The target is OLC1v1033412C2 from Oldenlandia corymbosa var. corymbosa.

Target sequence: MVASTFEYEVTSTIPPERLIKALSFDKSYVPKVFPQGVRSIDLLEGDGGVGSIFLITYAEGFHLLKNAKHRVDGIDKDNLTYTYTILEVELHSGPAEDDIQTVTDVIKIAPSADGAGSLVKATSTYNTAGATGVTEEQIRGNERITFMIKSIGDYLLANPDAYN

Starting minibinder: MKLTKKEVDKMTVEELADLVKELIEELKAMSNPESYLEALDDDMDDVDDQLKDYKKNPGKEKEKKAKKGLFRFFLILLRQAAQI

Folding the sequences together gives this model.
Amino acid sequence: MVASTFEYEVTSTIPPERLIKALSFDKSYVPKVFPQGVRSIDLLEGDGGVGSIFLITYAEGFHLLKNAKHRVDGIDKDNLTYTYTILEVELHSGPAEDDIQTVTDVIKIAPSADGAGSLVKATSTYNTAGATGVTEEQIRGNERITFMIKSIGDYLLANPDAYN
Amino acid sequence: MKLTKKEVDKMTVEELADLVKELIEELKAMSNPESYLEALDDDMDDVDDQLKDYKKNPGKEKEKKAKKGLFRFFLILLRQAAQI
Repeated sequence: MVASTFEYEVTSTIPPERLIKALSFDKSYVPKVFPQGVRSIDLLEGDGGVGSIFLITYAEGFHLLKNAKHRVDGIDKDNLTYTYTILEVELHSGPAEDDIQTVTDVIKIAPSADGAGSLVKATSTYNTAGATGVTEEQIRGNERITFMIKSIGDYLLANPDAYN
Repeated sequence: MKLTKKEVDKMTVEELADLVKELIEELKAMSNPESYLEALDDDMDDVDDQLKDYKKNPGKEKEKKAKKGLFRFFLILLRQAAQI
């Protein structure tokens, strides 16, 4: 088992307390933020807190992606930190044999330098079976984290009542 | 079919490249920020470049290396589809 860990920083115009609520609360925003790709998110186990497992169901028109499972590993409202692990992704053809065992993201939020928004620090850990880990060039982590944070931010700007 | 090492061994480099490109297209359908769409387009170009490079000097050793790289890339992208 090899662990490959990467750290990223992304800014957002959304204040920290609002952003952490969106990231860690009931996850019902996910199909609303990604309506073209995510059909639903459902609680499979737990109450939505630490230890919970969510099922992401991808768009019905997708031929390849079917669903994925997230586990909530941590919610720390005092330190504005959210931790989750991607357990598996299922294809319509069935499960893929996958030497990437888990991916864990730790998302920590602080006020931005100008005090109006947030600085998001993301740590991604890829756990792989075998001798070879993953590289930054393979994962394009900065672009992926920016995509996630900006997409949530755009939704929150368009929906001023959400998570206030 | 299940996507195993045995099934990948039966695929051509072109078939595996097409599978990777299909996954990239589904990721693009979920993407909203322009910068990630550009990254996914770069990924598409990278797959095409890998296929072109393989085709210049095809052989059993190059086929094995190309498929190993494409399959690893597919698995990485698969996990990223769930990091939303």

All structures and effects on binding described here are computed, not measured.

What happens when Leu23, in the binder's second helix, changes to His?

Prediction: Predicted affinity falls. Leu23 rests against the target's Leu65, whereas histidine finds no lasting partner. A polar ring is probably a poor substitute for leucine beside this hydrophobic loop residue. The starting design remains the incumbent, the best design so far and the basis for the next mutant.

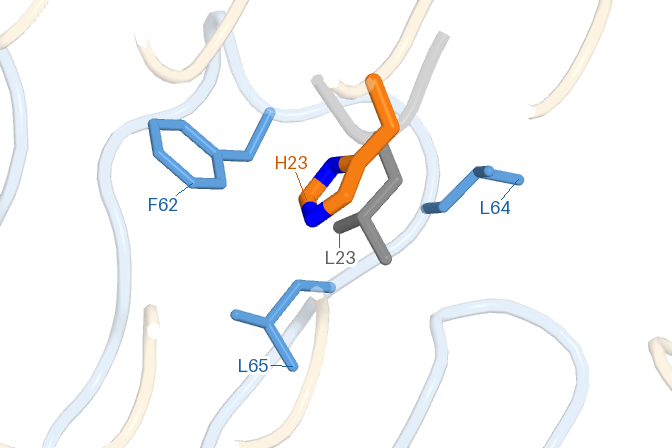
Leu23 to His near the target's Phe62, Leu64 and Leu65, with the old side chain in gray, the new one in orange and target residues in blue. Dashes in these pictures mark polar contacts in a single prediction; the discussion ignores those that don't recur across predictions.

How does the binder respond to Phe73 to Tyr, in its fourth helix?

Prediction: Predicted affinity holds level. Either ring only grazes the target's Gln138, so the added hydroxyl seems to have little to work with. The incumbent stays.

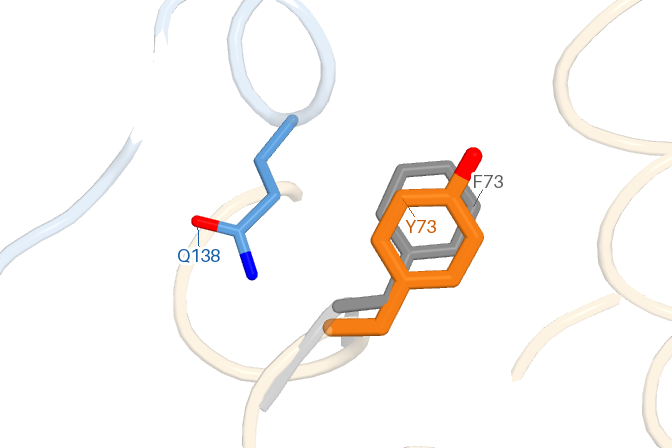
Phe73 to Tyr beside the target's Gln138.

What is the combined effect of Ser35 to Val and Asp46 to Arg in the binder's third helix, with Phe71 to Ile and Arg79 to Gly in its fourth?

Prediction: The result is a predicted loss. Arg79 forms a salt bridge with the target's Asp98, hydrogen-bonds to the backbone of Ile100 and lies against Ile100 and Val103. Glycine gives all this up and merely brushes Ile86 and Gln101. Arg46 trades a salt bridge with the target's Arg140 for one with Glu137, leaving its own positive charge near Arg140. Position 35 has no stable contact either way, and position 71 loses a faint one with the target's Glu97. Removing the side chain at 79 and reversing the charge at 46 are plausible causes, but this mutant cannot separate them. None of the replacements is kept.

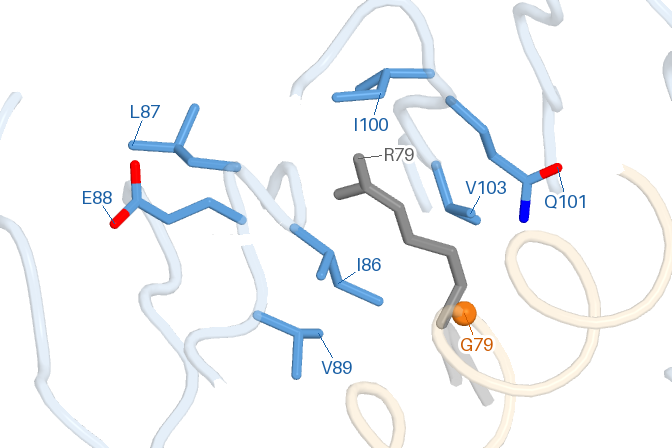
Arg79 to Gly, with the target's Ile86, Leu87, Glu88, Val89, Ile100, Gln101 and Val103.

What does the binder's Arg79 to Trp do on its own?

Prediction: This replacement is predicted to boost binding. The salt bridge with the target's Asp98 gives way to a hydrogen bond with the same residue. Tryptophan keeps the contacts with Ile100 and Val103 and extends them to Gln101, Thr102 and the strand from Ile86 to Val89. Its broad indole ring probably fills this largely hydrophobic site better than a slender arginine, while still offering a hydrogen bond donor. The mutant becomes the incumbent.

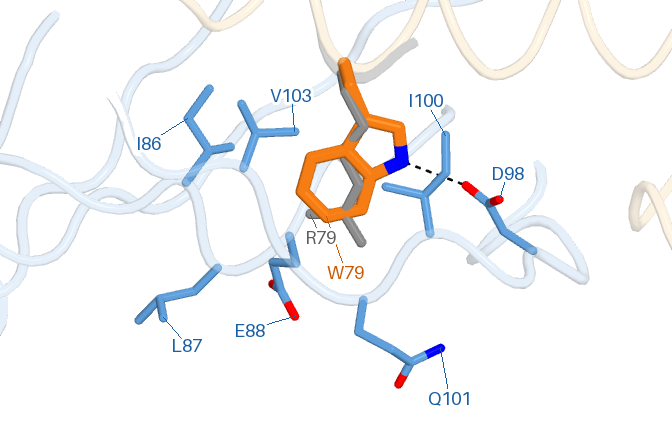
Arg79 to Trp among the target's Ile86, Leu87, Glu88, Asp98, Ile100, Gln101 and Val103.

With Trp79 in place, what follows from Asp43 to Glu in the binder's third helix?

Prediction: There is no clear predicted gain or loss. In this background, both acids only skim the target's Asn142. The charge is conserved and the extra length finds no new partner, so Asp43 stays.

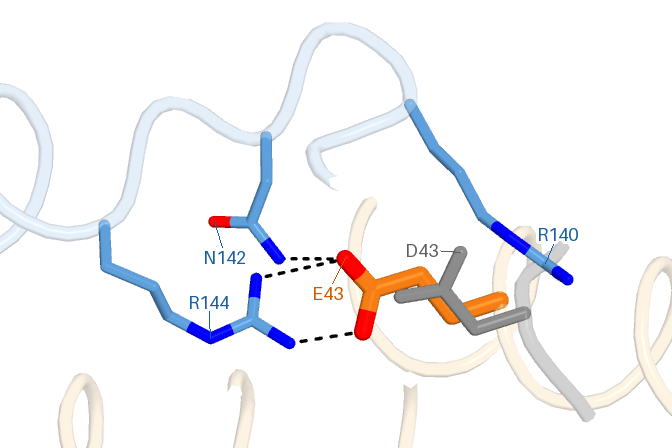
Asp43 to Glu near the target's Arg140, Asn142 and Arg144.

How does the binder's Phe71 to Ile fare as a single replacement?

Prediction: The predicted effect is neutral. Phenylalanine has only a glancing contact with the target's Glu97, and isoleucine has no persistent one. This suggests that the replacement contributed little to the earlier combined loss, although the background now differs. The incumbent is unchanged.

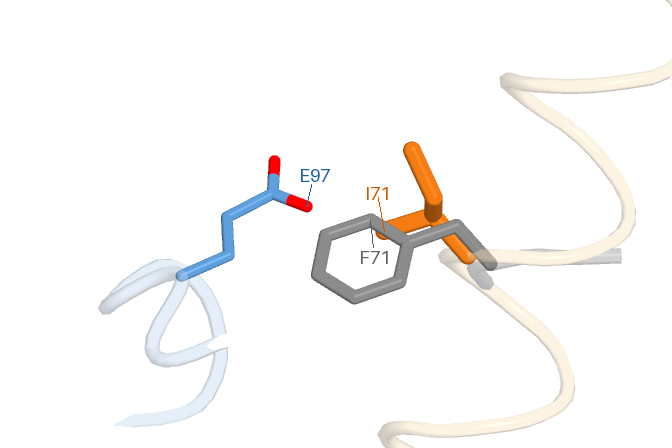
Phe71 to Ile beside the target's Glu97.

What comes of Met1 to Phe, at the binder's N-terminus?

Prediction: Predicted binding stays about the same. The backbone of Met1 hydrogen-bonds to the target's Ser93, which Phe1 scarcely reaches. A bond at a chain end, where fraying is common, may be worth little. Met1 is retained.

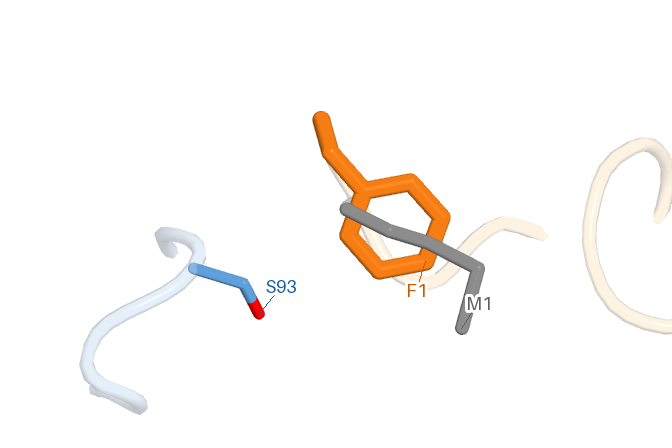
Met1 to Phe beside the target's Ser93.

How does Leu19 to Thr, in the binder's second helix, compare with the incumbent?

Prediction: The two are about equal in predicted affinity. Threonine, though smaller and more polar, still sits against the target's Leu64, so the full bulk of leucine appears unnecessary here. The replacement is not carried forward.

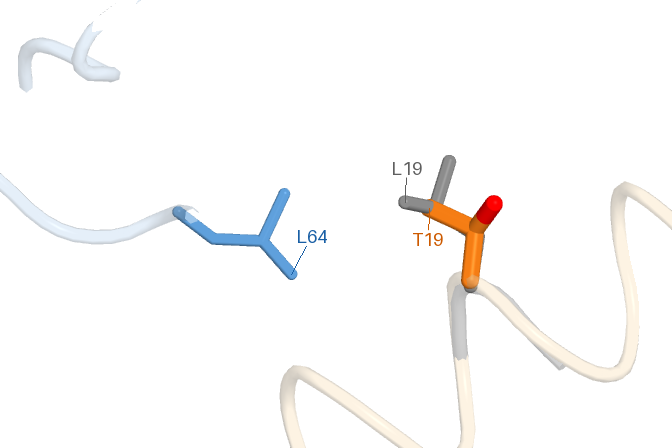
Leu19 to Thr against the target's Leu64.

What happens when the binder takes Leu27 to Ile, Pro33 to Asp, Glu61 to Asp and Gln80 to Arg together?

Prediction: The set is predicted to improve binding. In the fourth helix, Gln80 hydrogen-bonds to the target's Tyr126 and, through its backbone, to Arg144. Arg80 instead bonds to the backbone of Gln138 and Ile139 and lies along Ile139 and Arg140. Arginine is well suited to donating hydrogen bonds to backbone carbonyls, which may offset the like charge of Arg140 nearby.

Position 33, in a binder loop, shifts its contact from the target's Ser151 to Phe147. Position 27, in the second helix, loses a marginal contact with the target's Arg144, and position 61, in the fourth, stays clear of the target. No replacement is tested alone, so the credit belongs to the group. All four join Trp79 in the new incumbent.

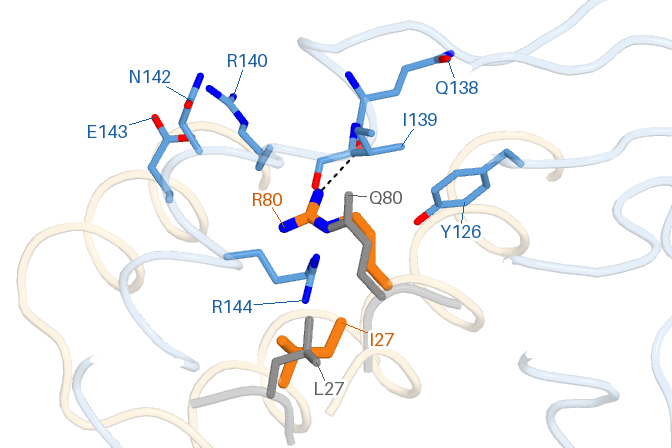
Gln80 to Arg and Leu27 to Ile, with the target's Tyr126, Gln138, Ile139, Arg140, Asn142, Glu143 and Arg144.

What is the effect of Ala82 to Arg, at the end of the binder's fourth helix?

Prediction: Predicted affinity falls sharply. Ala82 nestles against the target's Ile86 and makes a backbone hydrogen bond to His70. Arginine touches Ile86 and Val89, but that bond disappears, as does the salt bridge between the binder's Asp46 and the target's Arg140. A long, charged side chain probably cannot fit this hydrophobic spot without displacing the binder. Ala82 stays.

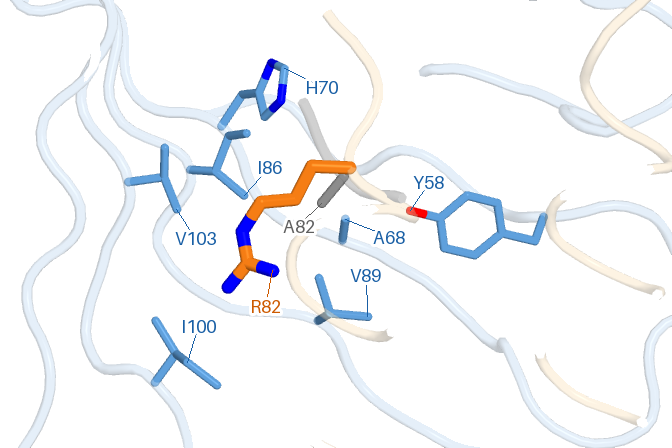
Ala82 to Arg among the target's Tyr58, Ala68, His70, Ile86, Val89, Ile100 and Val103.

What about Tyr36 to Glu, in the binder's third helix?

Prediction: Predicted affinity hardly moves. Tyrosine leans on the target's Glu143, Arg144 and Phe147. Glutamate loses Glu143, keeps the others and adds a salt bridge with Arg144. The charge pair may roughly compensate for the lost aromatic surface. The incumbent keeps Tyr36.

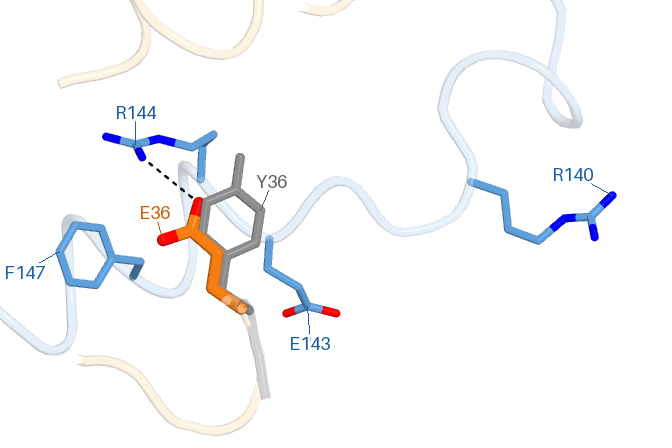
Tyr36 to Glu near the target's Arg140, Glu143, Arg144 and Phe147.

How does the binder fare with Leu19 to Met?

Prediction: The predicted effect is negligible. Methionine meets the target's Leu64 just as leucine and threonine do, again suggesting a tolerant position. Elsewhere, the binder's Asp33 gains a salt bridge with the target's Lys150, while its Asp43 and Asp46 lose theirs with Arg140. Leu19 is retained.

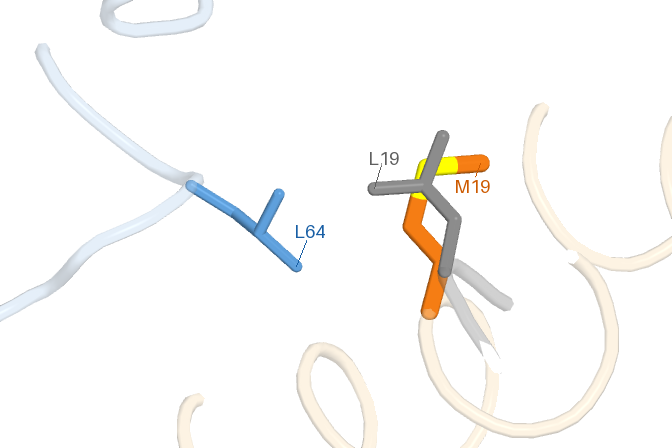
Leu19 to Met against the target's Leu64.

What follows from Glu26 to Val, in the binder's second helix?

Prediction: This replacement is predicted to impair binding severely. Glu26 lies against the target's Phe62 and Leu64 and hydrogen-bonds to the backbone of His63, Leu64 and Leu65. Valine's side chain cannot accept hydrogen bonds, and only the Phe62 contact survives. The binder's Leu23 and Ala81 also lose hold of Leu65, and Ala81 loses its backbone bond to the target's Tyr58. The carboxylate probably holds this loop in position for other binder residues. The incumbent stands.

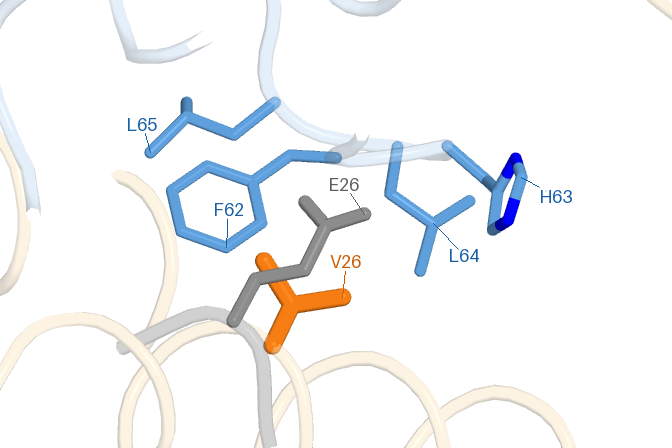
Glu26 to Val beside the target's Phe62, His63, Leu64 and Leu65.

What does Phe74 to Ser do in the binder's fourth helix?

Prediction: There is a large predicted loss. Phe74 presses against the target's Leu91, whereas the small, polar serine makes no sustained contact. The binder's Leu3 also parts from the target's Ala96, and its Lys5 loses a backbone bond to Glu97. The ring may therefore both cover Leu91 and support the binder's N-terminal segment. Phe74 stays.

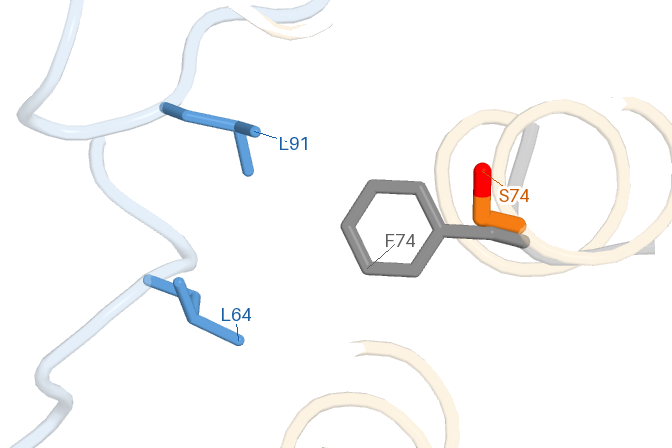
Phe74 to Ser, with the target's Leu64 and Leu91.

What does the binder's Phe73 to Tyr do in the present incumbent?

Prediction: Predicted affinity is again essentially unchanged. Both rings make only slight contact with the target's Gln138, so the hydroxyl seems to add nothing in either background. The replacement is not kept.

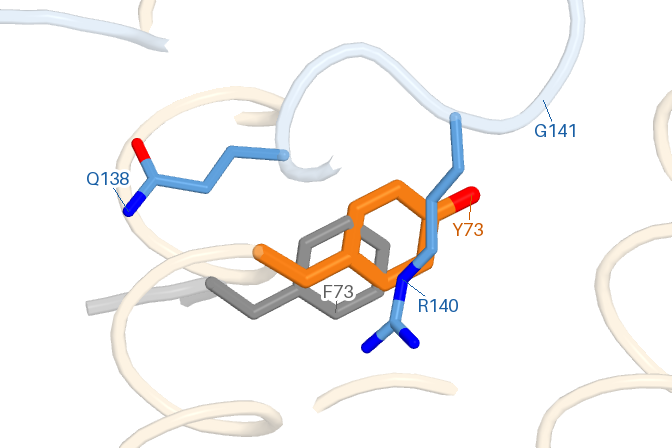
Phe73 to Tyr near the target's Gln138, Arg140 and Gly141.

The best design overall carries Leu27 to Ile, Pro33 to Asp, Glu61 to Asp, Arg79 to Trp and Gln80 to Arg. It shows a large predicted gain over the start, and its interface is modelled with confidence.

Final sequence: MKLTKKEVDKMTVEELADLVKELIEEIKAMSNDESYLEALDDDMDDVDDQLKDYKKNPGKDKEKKAKKGLFRFFLILLWRAAQI

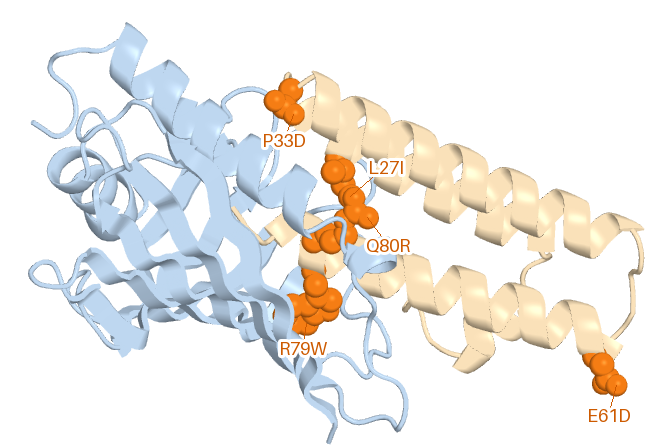
The final complex, with the target in pale blue, the binder in pale orange and side chains that differ from the start as orange spheres.

Against this target, the predictions favor a binder whose fourth helix offers tryptophan at 79 for the site around the target's Ile86, Val89, Ile100 and Val103, a large hydrophobic residue such as Phe74 for Leu91, and a small one such as Ala82 for Ile86. In the second helix, they favor Glu26 to bond with the target's backbone from His63 to Leu65, supported by the nonpolar Leu23. Arg80 is favored only together with Ile27, Asp33 and Asp61. The binder's Gln83 and Ile84 also engage the target, through hydrogen bonds and hydrophobic contact respectively, but their importance is untested.

Binder positions 1, 19, 36, 43, 71 and 73 tolerate the replacements tried, with no clear predicted benefit. The predictions argue against a long, charged side chain at 82, a small polar one at 74, histidine at 23 and removal of the carboxylate at 26. Glycine at 79 and arginine at 46 are also suspect, though they appear only within a combined mutant.